Side-chain choices in a minibinder for FkpA

The target is the FKBP-type domain of FkpA, a peptidyl-prolyl cis-trans isomerase from Escherichia coli O6:H1. The site comprises a pocket lined with aromatic residues and a neighboring loop rich in glycine and proline.

Target sequence: SDTVVVNYKGTLIDGKEFDNSYTRGEPLSFRLDGVIPGWTEGLKNIKKGGKIKLVIPPELAYGKAGVPGIPPNSTLVFDVELLDVK

Starting binder, 91 residues: ESSETLKLKAKYLEDNVWEAKDLDNPKRYMILKFIDVRVSPNAEIFKAKVFIKEKVDGKEKEFVASAIIKRLEDGVFEVKFVFEEYYKENQ

Modelled complex:
Amino acid sequence: SDTVVVNYKGTLIDGKEFDNSYTRGEPLSFRLDGVIPGWTEGLKNIKKGGKIKLVIPPELAYGKAGVPGIPPNSTLVFDVELLDVK
Amino acid sequence: ESSETLKLKAKYLEDNVWEAKDLDNPKRYMILKFIDVRVSPNAEIFKAKVFIKEKVDGKEKEFVASAIIKRLEDGVFEVKFVFEEYYKENQ
């Protein structure tokens, strides 16, 4: 499975930010088989250097229960910049 | 410091407050208020500070801990609580 190197910002549908790689100060790397399904599917169609906005329904994210920081049935919005694929 | 790892069935209540039940000890439940959590697109949450109000057989205890959280499935988590004490003096 591929590993992607990205910059990203994640918000709830109401605009509340729950994560931001830019404020962390460095790009982050993720295995595509280890992220939420909405990322796996959404990043299939983007190439190195590309940018995409992902709007991910809860069933492709953290589901009915949510996780700490993400309420139940949350739609997530990510702005993703694909820097590299390893 | 001390730590404890539990498998919890958890339900969102409001804001950053959750109700959780120990899957290995159903009479043990807790209210968790999470502080300073960030959620990467990875399905795991690595660290948060948490205030815990725990009840076991009607007995109530309160703690503050760091939590390392692994999502196992919808609403089910493996959480390692690391209980910290404040030290003023050098050790």

Every target-binder structure here is a model, and every outcome is predicted from those models rather than measured. Substitutions always refer to the binder. Each variant is built on and compared with the current lead, initially the starting design.

How does S40P/R71L compare with the start?

Prediction: It ranks better and becomes the current lead. P40 keeps serine's contact with target F30 and its backbone hydrogen bond to target Y62. L71 gives up arginine's bond to Y62 but stays against target V67. Proline may stiffen the binder's loop, though neither substitution is tested alone.

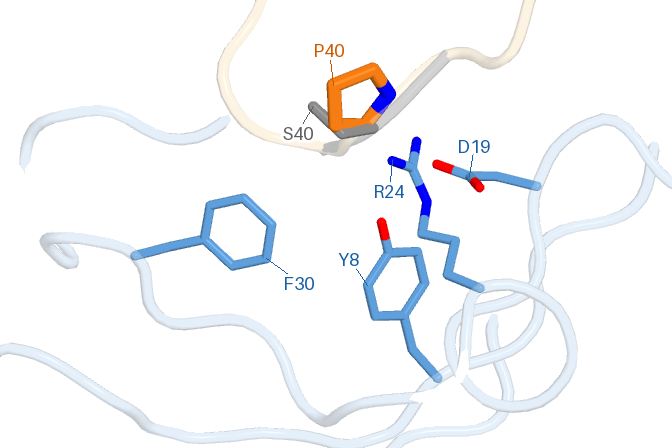
S40P near target Y8, D19, R24 and F30, with the old side chain gray, the new one orange and target residues blue. Here and below, any dashes link polar atoms that lie close in one sampled model; the text goes by what most predictions agree on, which may be fewer bonds.

What follows from N16H/F77I?

Prediction: The variant ranks worse. H16 trades a hydrogen bond to the target's G69 backbone for contact with target K16. The smaller I77 loses phenylalanine's packing against target V67 and P68, probably leaving that nonpolar patch less covered.

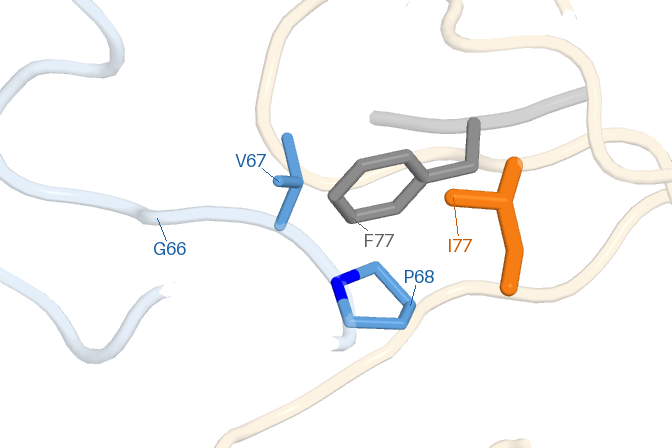
F77I beside target G66, V67 and P68.

Where does W18Y/P40Y/P41L rank?

Prediction: It is far inferior by the score. The binder docks differently: residue 41 leaves the aromatic pocket for target G42, N45 and I52, while residue 18 moves from target G66–P68 to I13 and D14. Y40 makes little contact. So broad a rearrangement cannot be assigned to one substitution.

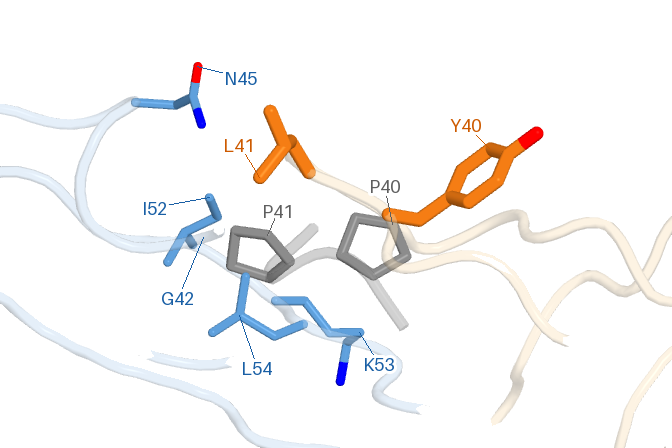
P41L and P40Y with target G42, N45, I52, K53 and L54, the earlier binder overlaid.

How does N42E/F77V fare?

Prediction: It ranks worse. E42 retains target F30 but loses V35, and V77 no longer reaches target V67 or P68. Shrinking this strand residue again removes packing, although the new charge may also matter.

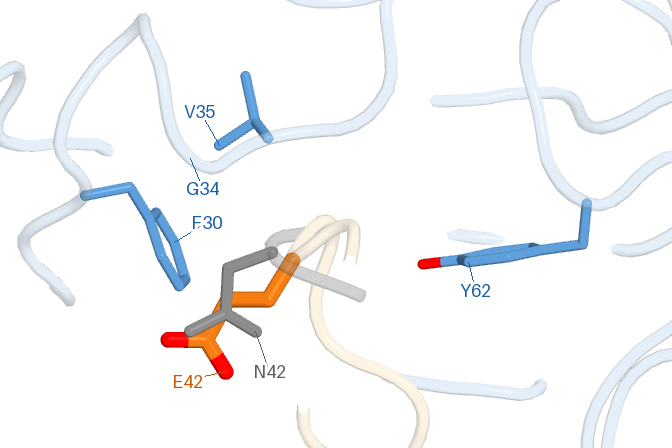
N42E among target F30, G34, V35 and Y62.

What is the effect of Y12W/I45M?

Prediction: The ranking is essentially unchanged, and the current lead stays. W12 lies against target P71 and P72 as tyrosine does, while M45 loses isoleucine's contact with target P68. The effects could be small or could cancel.

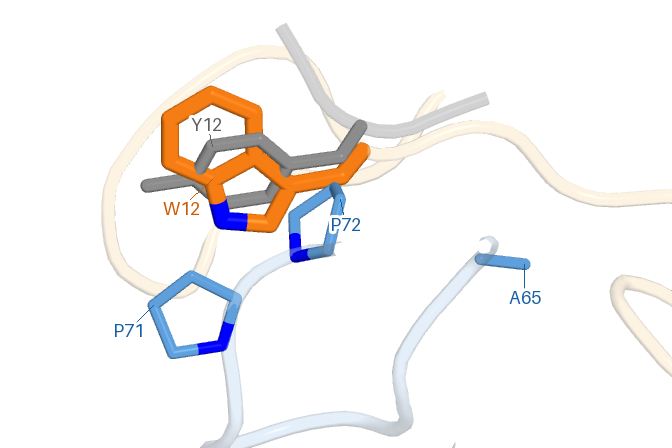
Y12W near target A65, P71 and P72.

What happens with P41D/D74E?

Prediction: This pair ranks far worse. In the current lead, P41 nestles among target Y8, F30, V35 and W39 and forms a backbone hydrogen bond with I36. D41 only grazes target S29 and F30, plausibly because burying a carboxylate is costly. E74 still hydrogen-bonds to the target's A65 backbone.

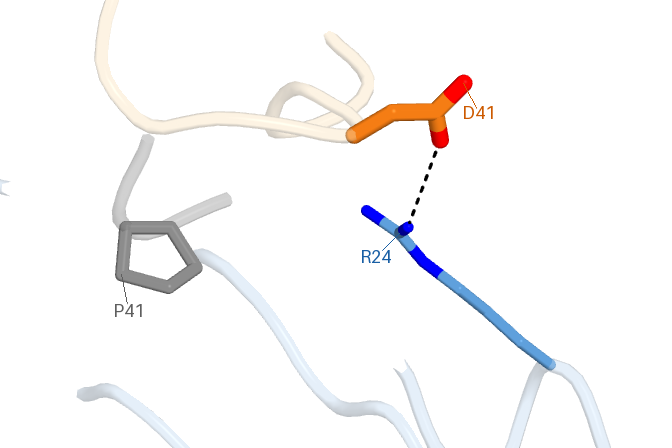
P41D with target R24, the earlier binder overlaid.

How does R38K/V39M/I45L compare?

Prediction: By the score, it is inferior. K38 stays against target R24 but lacks arginine's hydrogen bonds to target N20 and T23, perhaps because lysine offers fewer donors. M39 preserves the backbone bond to target F18, while L45 loses target P68.

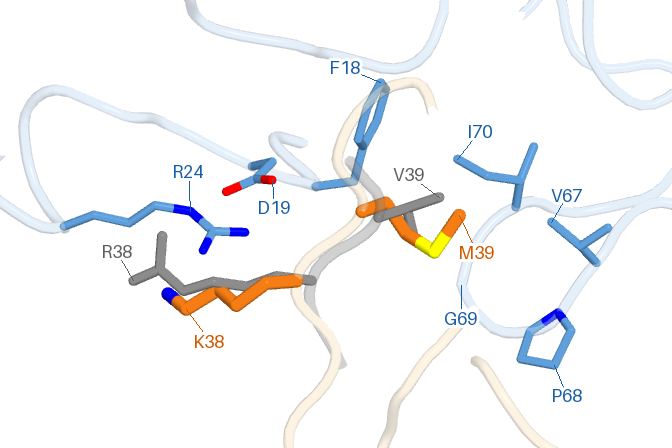
V39M and R38K near target F18, D19, R24, V67 and I70.

What does P41R/N42H do?

Prediction: It ranks far worse. R41 rests on target L28 instead of filling the pocket, and H42 keeps little of asparagine's packing against target F30 and V35. A long, charged side chain appears poorly suited to this hydrophobic cavity.

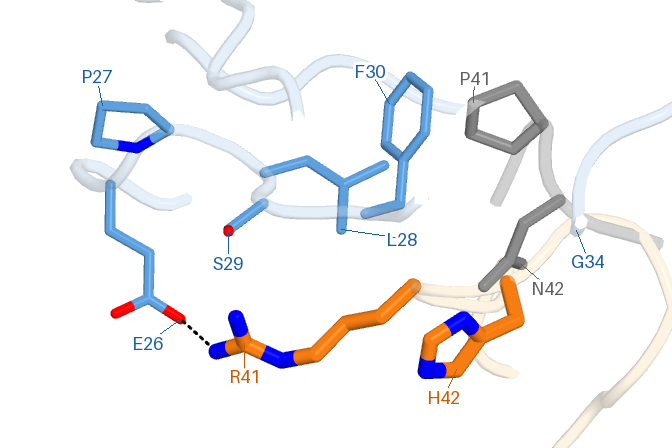
P41R and N42H with target L28, S29, F30 and G34, the earlier binder overlaid.

Where does R38N/P41K stand?

Prediction: The variant is far inferior by the score. K41 reaches target Y8, W39 and F78 and forms a salt bridge with D19, but the backbone bond to target I36 disappears. The shorter N38 loses the bonds to target N20 and T23. The salt bridge apparently cannot offset these losses.

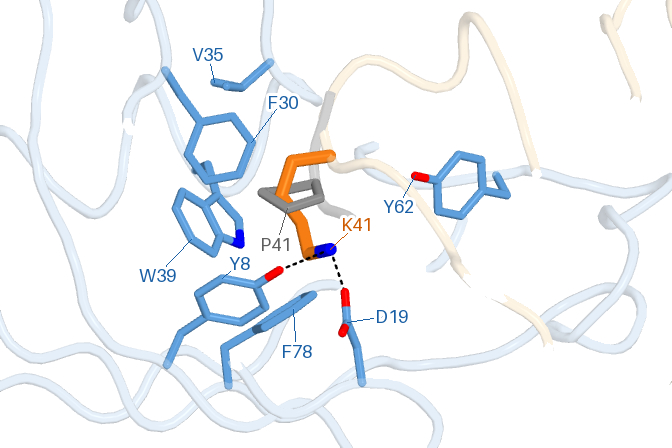
P41K among target Y8, D19, W39 and F78.

What comes of P40W/A43Y?

Prediction: It ranks worse. W40 keeps proline's contacts, whereas Y43 exchanges alanine's packing and backbone bond with target Y62 for contact with target I36. Binder N16 and R38 also lose hydrogen bonds, suggesting that the added bulk shifts the fit.

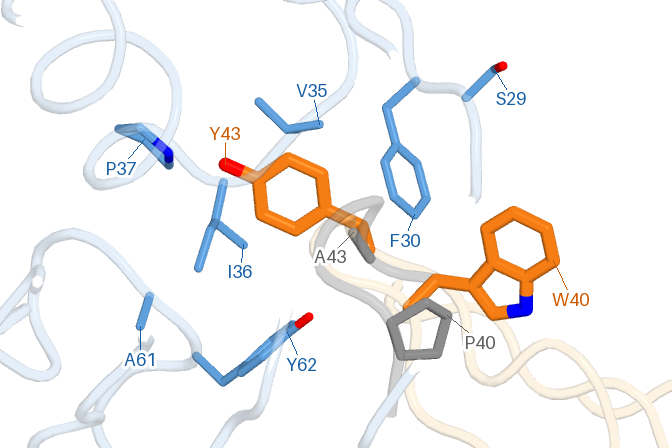
P40W and A43Y near target F30, I36 and Y62.

How is V39K/L71I ranked?

Prediction: It is inferior by the score. K39 gains a hydrogen bond to target Y62 but loses valine's packing against target F18 and G69, while I71 touches target V67 as leucine does. Placing a charge in these largely nonpolar surroundings may be the cost.

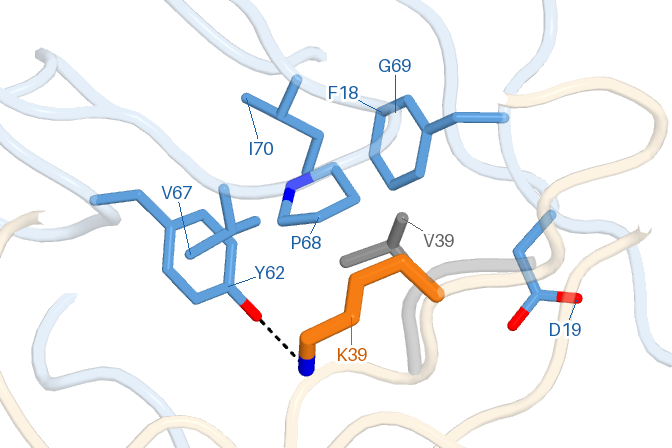
V39K beside target F18, Y62, V67 and I70.

What results from A10M/Y12W?

Prediction: Superior by the score, this variant becomes the current lead. M10 reaches target P68, where alanine makes no lasting contact, and W12 adds target I70 to P71 and P72. Both strand residues plausibly cover more of the target's nonpolar loop. The earlier tie involving Y12W hints that M10 matters, but I45M clouds that comparison.

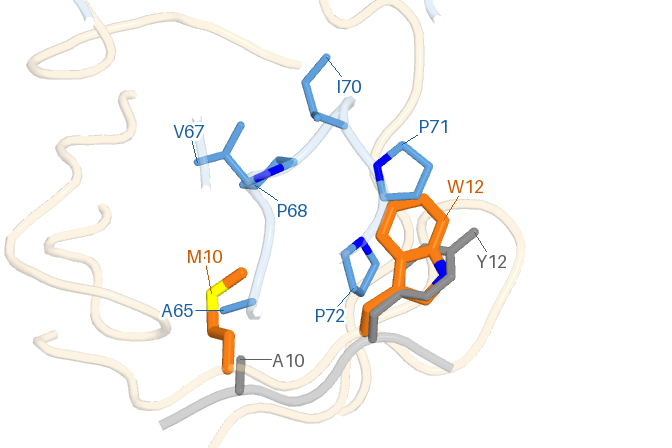
Y12W and A10M with target P68, I70, P71 and P72.

How does R38L/V39H/P41F fare?

Prediction: It ranks far worse. F41 fills the pocket and keeps the backbone bond to target I36, but H39 moves to target L28 and F30, losing valine's backbone bond to F18. L38 drops the bond to target T23. Filling the pocket seems insufficient when the adjoining binder residues are displaced.

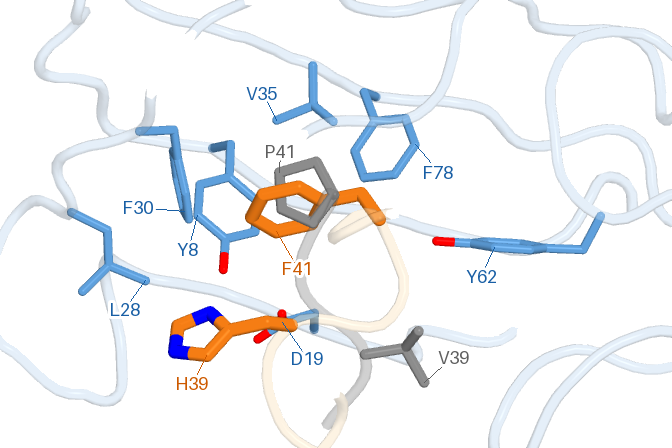
P41F and V39H among target Y8, L28, F30, Y62 and F78.

What is the outcome of A43P/F46I/E62L?

Prediction: It ranks better, and all three substitutions pass into the current lead. P43 touches target Y62 as alanine does, I46 keeps target V67 but loses P68, and binder residue 62 has no stable target contact before or after. The contacts do not explain the gain, though proline might steady the loop.

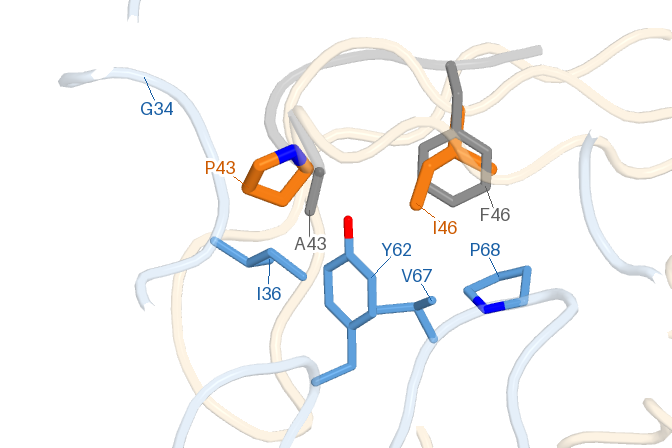
A43P and F46I near target Y62, V67 and P68.

Where does F34W/R38N place?

Prediction: It is inferior by the score. W34 meets target P68 just as phenylalanine does, while N38 forfeits arginine's hydrogen bonds to target N20 and T23. Asparagine is probably too short to make them.

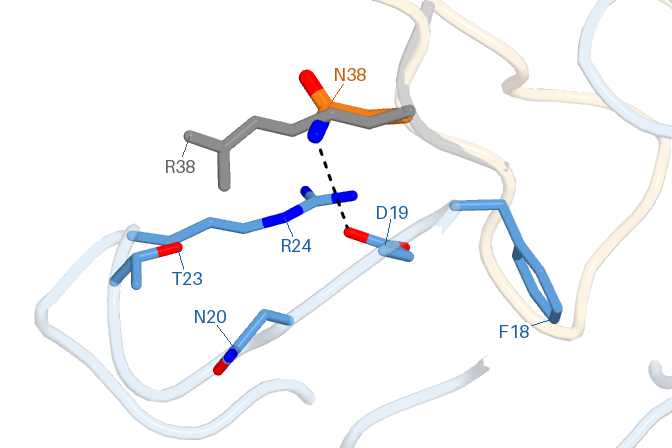
R38N beside target N20, T23 and R24.

What happens with P40R/D74W?

Prediction: The pair ranks far worse. R40 retains contact with target F30 but brings a positive charge near target R24. W74 lies against target G63–A65 without aspartate's hydrogen bonds to the K64 and A65 backbone. Repulsion and lost bonds may both contribute.

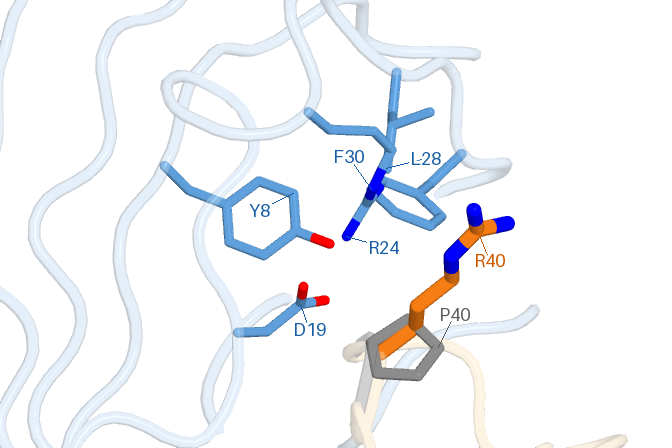
P40R near target R24, L28 and F30.

The best design overall carries A10M/Y12W/S40P/A43P/F46I/E62L/R71L. It ranks far better than the start, and its interface is predicted with confidence.

Final sequence: ESSETLKLKMKWLEDNVWEAKDLDNPKRYMILKFIDVRVPPNPEIIKAKVFIKEKVDGKEKLFVASAIIKLLEDGVFEVKFVFEEYYKENQ

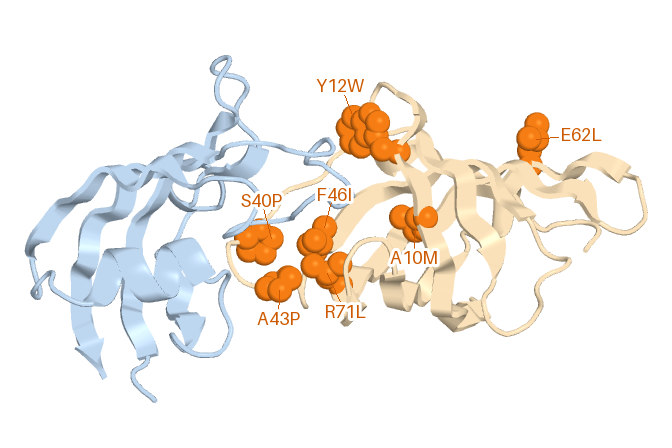
The final complex, with the target pale blue, the binder pale orange and side chains that differ from the start as orange spheres.

The predictions favor a binder loop that seats P41 among target Y8, F30, V35 and W39, with a backbone bond to I36. Around it they favor compact, nonpolar residues: V39 against target F18, P40 against F30 and P43 against Y62. At the edges, R38 and D74 supply hydrogen bonds, the first to target N20 and T23 and the second to the target's K64 and A65 backbone. The target's V67–P72 loop is best covered by hydrophobic side chains, including binder M10, W12, W18, F34, L71 and F77.

Because the substitutions come in groups, these individual preferences are inferences. Within that limit, the predictions disfavor replacing P41, shrinking F77, putting bulky residues at binder position 40 or charge at 39, and giving up the hydrogen bonds of R38.